User: The target is a HigA family addiction module antidote protein from Chitinophagaceae: MKTANDITPTHIFHPGVVLGEEIEYRKLTRRSVAKDMGISATVLSEIISGRRNITTATAIKIESALGINALFFLNMQVRYEYYKAKEQMKKTAA

The starting nanobody, numbered sequentially rather than by an antibody scheme, is: QVQLVESGGGLVQVGGSLRLSCVVSGSTLDYYEIGWYRQAPGKRREMVADIIGLARKVYAGSVKGRFTISRDNAKKTSYLQMNNVKPEDTGVYYCRLILIDEYWGQGTQVTVSS

This is the structural model for those sequences.
């Protein structure tokens, strides 16, 4: 049940965009973060560009590498997919 | 559970400054989206500023260059620094936190007088 104060997020971002900005904020390289996560630099770049979704396994790897709790990116990924799908359905139905 | 308490509202003269605070309690997680929204009488609640994680800050166009959002994780507090305030900034300012669910504070009144 939604409350009277439910407001859809003002901004819908792929969580990869936020991850890329966080890496930059910490003055790290994508290559070093990918190494710490145990993934290829190519896979990390695909996530940051929004071409690849953040899975549970990836979110845990991010937590291990950067100390960002896995639920943050998982919840953002789910919200992104939900609002994008709803937006697409409105366009298709119109 | 998660509670948000705003403070720092009040009367401020046009062109003046005010700093709002939002204290987060009841959360064991340190990484979330937190932001400030405002509602003037007869208008919809609108986004003012948001912090997503630690790096990404987003501002409404009407407040860019005048307002600054920040957070202090040690104090579990988000701040909204309001500079060069205008009459249209008058309203109730609400803190909003998004993690799994969405949480709102009760609001703090800001009144800009000429």

Where do they meet?

Expert: The site includes the target's helical residues V18, E21, E22, Y25, F72 and M76, and its loop residues I7, H11, F13, I68 and N69. The binder's CDR1 lies by target E22 and F72, its CDR2 by target F13 to Y25, and its CDR3 and framework by target I7. Every structure and binding effect here is computed, not measured.

User: Each trial is compared with the incumbent, the best design so far. Trial 1 is G53→D in CDR2, where the glycine grazes target E22 and F72. What happens?

Expert: The replacement is predicted to weaken binding. No reliable pose emerges, so the new contacts are unknown. Aspartate may be crowded here, or repelled by target E22.

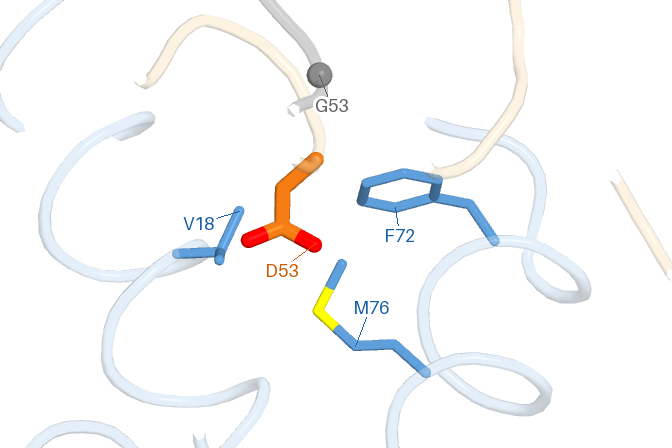
G53→D overlaid on the earlier pose near target V18, F72 and M76, with the old side chain gray, the new one orange and target residues blue. The close-ups each come from a single predicted structure, whose polar contacts are dashed; the description keeps to bonds found in a majority of the models.

User: Trial 2 is R96→E in CDR3. The arginine hydrogen-bonds to the backbone of target I7.

Expert: This variant is expected to be a weaker binder, and its pose is uncertain. Glutamate cannot donate a hydrogen bond as arginine does, which is one possible cause.

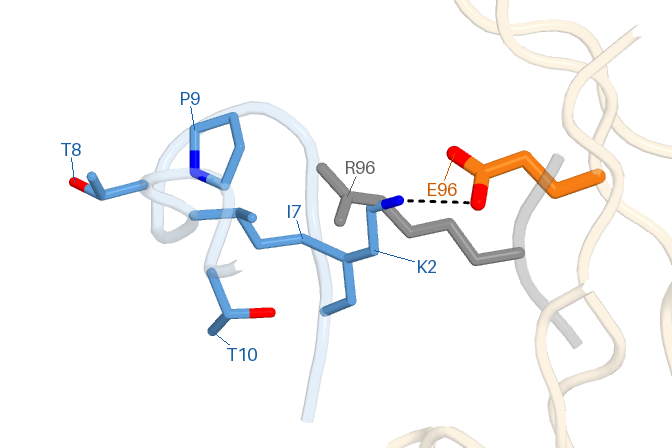
R96→E near target I7, T8, P9 and T10.

User: Trial 3 pairs G53→D with E102→N in CDR3. The glycine brushes target E22 and F72, and the glutamate brushes target I7.

Expert: Together they are predicted to weaken binding, again without a dependable pose. G53→D behaves that way alone, so E102→N evidently does not rescue it.

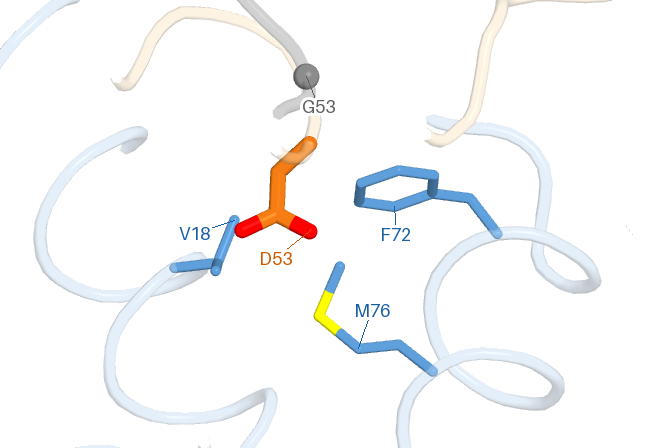
G53→D overlaid on the earlier pose near target V18, F72 and M76.

User: Trial 4 combines Y31→E in CDR1 with I100→D in CDR3. The tyrosine hydrogen-bonds to target E22 and packs against it, I68 and F72. The isoleucine just reaches target N75.

Expert: A weaker binder is expected, and the model cannot place it confidently. Trading a ring for a negative charge beside target E22 looks unfavorable, but the two replacements cannot be separated.

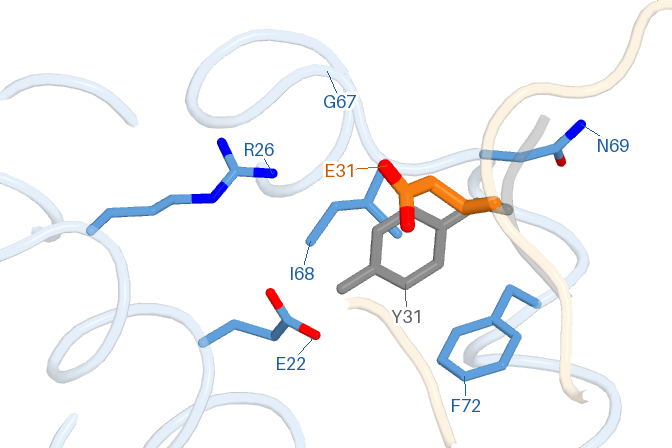
Y31→E near target E22, I68, N69 and F72.

User: Trial 5 is L54→N in CDR2. The leucine rests on target E22 and Y25, and its backbone hydrogen-bonds to E22.

Expert: This is predicted to strengthen binding and becomes the incumbent. Asparagine keeps both packing contacts and hydrogen-bonds to target E22; its amide probably suits that acidic neighbor better than leucine does. Elsewhere, binder I52 gains target M76, while binder Y31 loses its hydrogen bond to target E22.

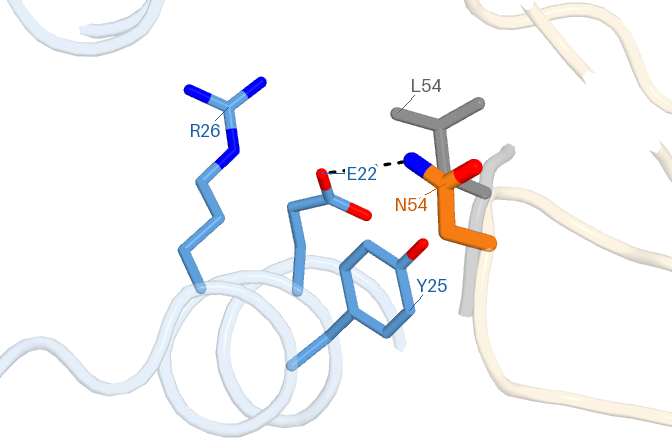
L54→N near target E22, Y25 and R26.

User: Trial 6 makes E33→T in CDR1 and I52→V in CDR2. The glutamate now forms a salt bridge with target R79, and the isoleucine contacts target F13, V18 and M76.

Expert: The pair is expected to give a stronger binder, and both are carried forward. Threonine gives up the salt bridge and lightly touches target F72 and M76, valine keeps all three partners, and binder Y31 regains its hydrogen bond. Removing a charge beside hydrophobic residues may help, though neither replacement is tested alone.

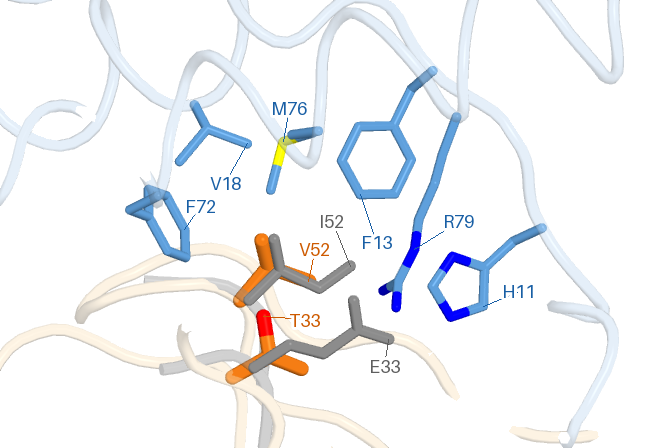
I52→V and E33→T near target F13, V18, F72, M76 and R79.

User: Trial 7 is L29→Y in CDR1 with R56→L in CDR2. The leucine now only skims target N69. The arginine lies against target F13 and E21, forming a salt bridge with E21.

Expert: These replacements are predicted to strengthen binding, giving a new incumbent. Tyrosine packs against target N69, and leucine retains target F13 and E21 without the salt bridge. Either the ring's longer reach or a nonpolar neighbor for target F13 could account for the gain.

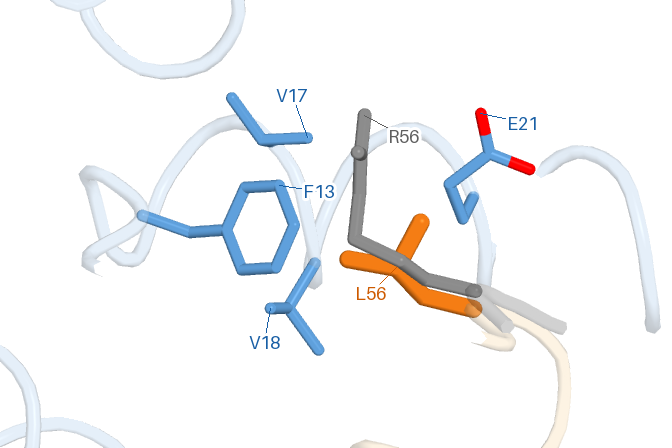
R56→L near target F13, V17, V18 and E21.

User: Trial 8 is V52→L. At this point the valine contacts target V18 and M76.

Expert: The leucine version is expected to be a stronger binder and takes over as incumbent. It keeps both contacts and also reaches target F13. The longer side chain probably fills this hydrophobic patch more completely.

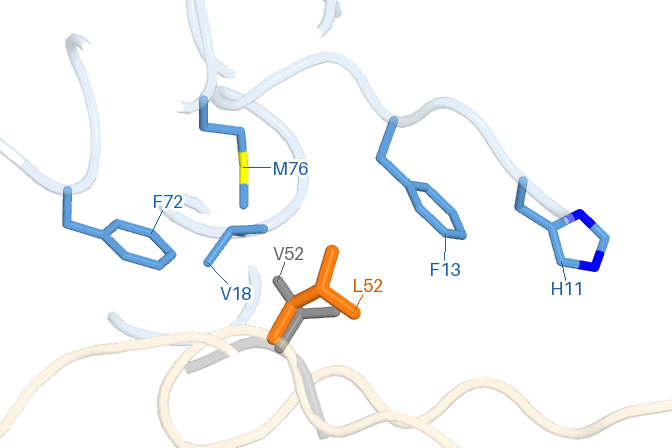
V52→L near target F13, V18, F72 and M76.

User: Trial 9 makes Y32→S in CDR1 and I100→S. The tyrosine hardly meets target F72, and the isoleucine now rests on target L71.

Expert: They are predicted to weaken binding greatly. The serines only graze target F72 and N75, respectively. Binder Y31 gains target F73, but binder Y29, M47 and L99 lose target N69, T10 and F72, respectively. Such scattered losses suggest a shift in the fit, which either replacement could cause.

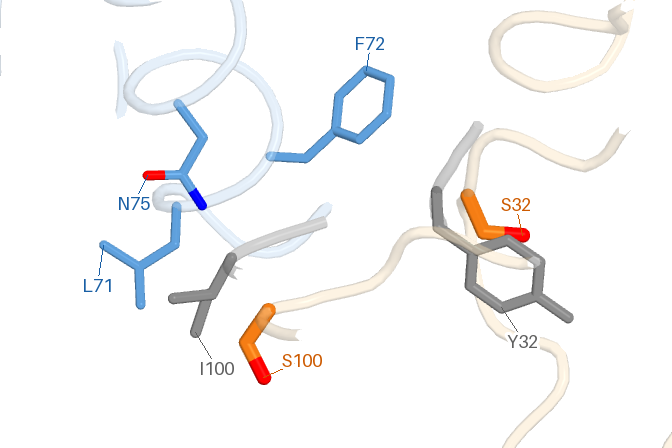
I100→S and Y32→S near target L71, F72 and N75.

User: Trial 10 is Y32→V alone, replacing the same light contact with target F72.

Expert: A much weaker binder is expected. Valine also grazes target F72, so direct contact does not explain it. Binder Y31 again gains target F73 while binder Y29 loses target N69, suggesting that Y32 holds CDR1 in shape.

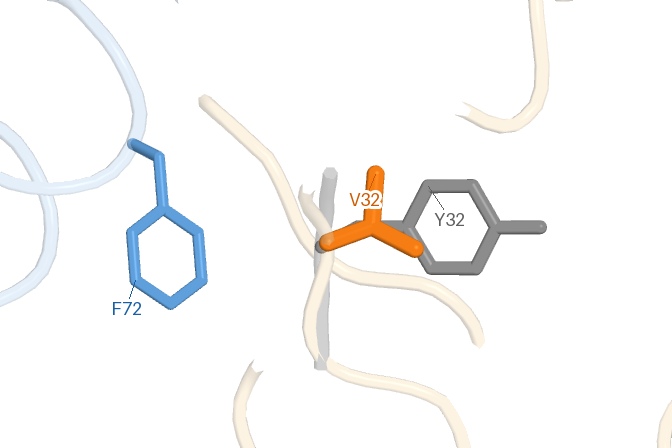
Y32→V near target F72.

User: Trial 11 is L56→F. The leucine sits against target F13 and E21.

Expert: Predicted binding is about the same, so the incumbent stays. Phenylalanine keeps both partners and adds target V17 and V18, but binder L52 loses target F13. The gain and loss may cancel.

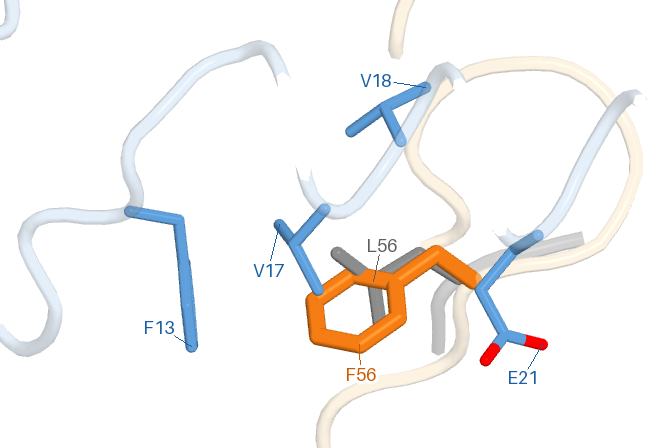
L56→F near target F13, V17, V18 and E21.

User: Trial 12 is Y32→R, again at the tyrosine that brushes target F72.

Expert: Arginine is predicted to weaken binding sharply. It brushes target F72 too, and binder Y29 once more loses target N69. Since small and long side chains both fare poorly, the loop may depend on the aromatic ring itself.

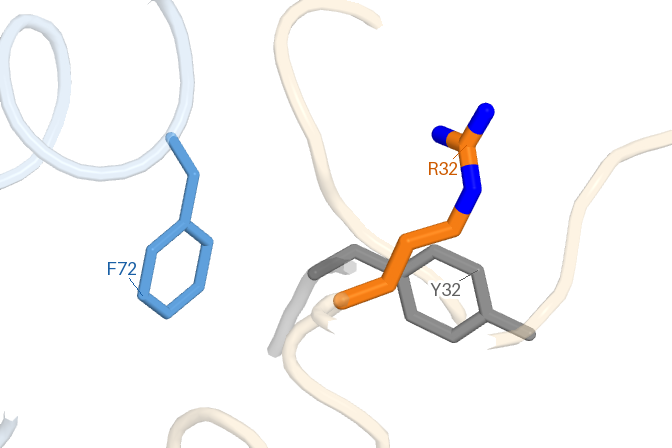
Y32→R near target F72.

User: Trial 13 combines T33→F and N54→G. The threonine lightly touches target F72 and M76. The asparagine hydrogen-bonds to target E22 and packs against it and Y25.

Expert: The result is expected to be a far weaker binder. Phenylalanine presses on target V18, F72 and M76, while binder L52 loses V18 and M76, as though displaced. Glycine keeps only a backbone hydrogen bond to target E22, and binder A55 loses target E21. Binder I100 gains a backbone hydrogen bond to target N75. Crowding, lost packing or both could be responsible.

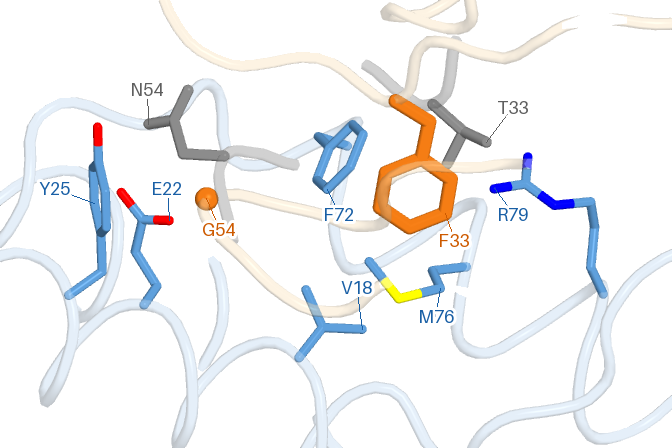
T33→F and N54→G near target V18, E22, Y25, F72 and M76.

User: Trial 14 is L52→I with R96→P. The leucine contacts target F13, V18 and M76, and the arginine now sits near the like charge of target R79.

Expert: A large weakening of binding is predicted. Isoleucine keeps target F13 and V18 but misses M76, proline makes no lasting contact, and binder Y29 loses target N69. Proline might distort the base of CDR3, outweighing any relief from repulsion, but its effect is not isolated.

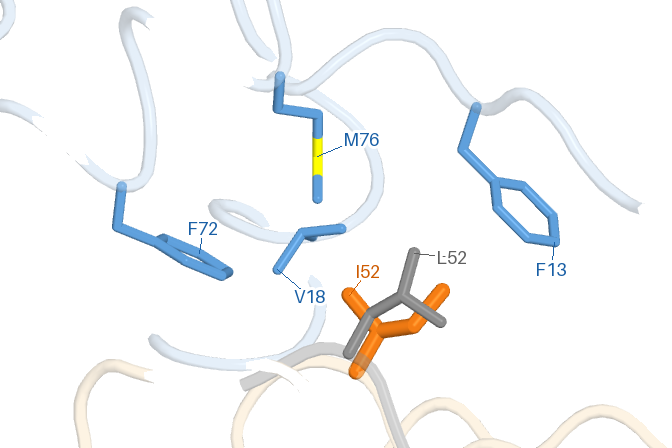
L52→I near target F13, V18, F72 and M76.

User: Trial 15 makes Y31→W and L52→F. The tyrosine hydrogen-bonds to target E22 and lies against it, I68 and F72. The leucine covers target F13, V18 and M76.

Expert: This design is expected to be a much weaker binder. Both larger side chains keep their packing partners, and binder I100 gains a backbone hydrogen bond to target N75, but the hydrogen bond from position 31 to target E22 disappears. That loss or the added bulk may be the cause.

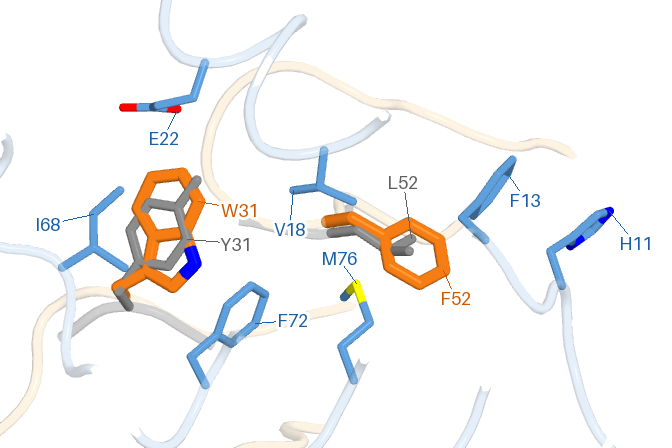
Y31→W and L52→F near target F13, V18, E22, I68, F72 and M76.

User: Trial 16 pairs Y31→F with E102→L. The tyrosine has those same contacts, and the glutamate now rests on target A4.

Expert: The combination is predicted to weaken binding considerably. Phenylalanine keeps the packing and adds target V18, but has no hydroxyl to offer target E22. Leucine makes no persistent contact, and binder I100 loses target L71. The missing hydroxyl is a plausible cause, though trial 5 comes out ahead without that hydrogen bond.

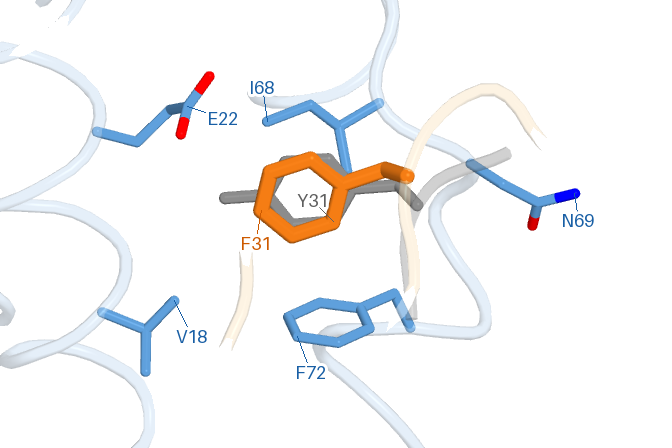
Y31→F near target V18, E22, I68 and F72.

User: Trial 17 is E102→S, changing only the glutamate that touches target A4.

Expert: Binding is expected to be essentially unchanged, and the incumbent remains. Serine has no stable contact, while binder Y31 gains a backbone hydrogen bond to target N69. The contact with target A4 seems dispensable, which points toward Y31→F in trial 16, although leucine at 102 could carry its own cost.

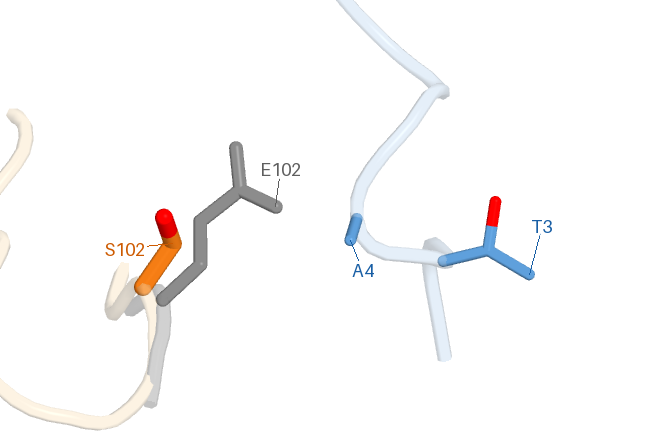
E102→S near target T3 and A4.

User: Trial 18 is T33→G. The threonine is only in light contact with target F72 and M76.

Expert: Glycine is predicted to weaken binding markedly. It still grazes target F72, and binder L99 gains target M76 and R79, but binder L52 loses target V18 and binder N54 no longer packs on target E22. Threonine may brace the neighboring CDR2.

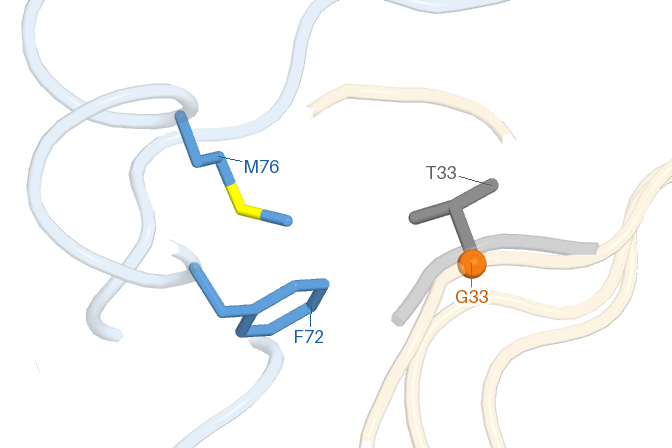
T33→G near target F72 and M76.

User: Which design is best overall?

Expert: The incumbent from trial 8, with L29→Y, E33→T, I52→L, L54→N and R56→L, has a confidently modelled interface and is expected to be a far stronger binder than the start. Its sequence is: QVQLVESGGGLVQVGGSLRLSCVVSGSTYDYYTIGWYRQAPGKRREMVADILGNALKVYAGSVKGRFTISRDNAKKTSYLQMNNVKPEDTGVYYCRLILIDEYWGQGTQVTVSS

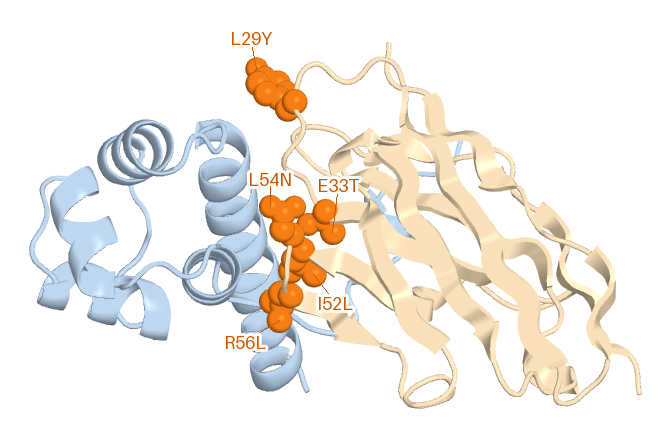
The final complex, with the target pale blue, the binder pale orange and side chains that differ from the start as orange spheres.

User: What does this target want from a binder?

Expert: In CDR2, the predictions favor leucine at 52 against target F13, V18 and M76, asparagine at 54 beside target E22 and Y25, and leucine or phenylalanine at 56 by target F13 and E21. In CDR1, they favor tyrosine at 31 for target E22, I68 and F72, and, less certainly, tyrosine at 29 for target N69. Binder Y32 and T33 appear to matter as supports despite making little contact.

Binder L99 and I100 add hydrophobic contacts with target F72 and L71, and framework Y37, R45 and W104 pack around target I7. Binder position 102 tolerates serine, and the salt bridges from 33 and 56 appear expendable.

The predictions argue against aspartate at binder position 53, glutamate at 96, glycine at 33 and removing the ring at 32. On evidence from paired replacements only, they also discourage replacing Y31, extra bulk at 33 or 52, glycine at 54, proline at 96 and small polar residues at 100.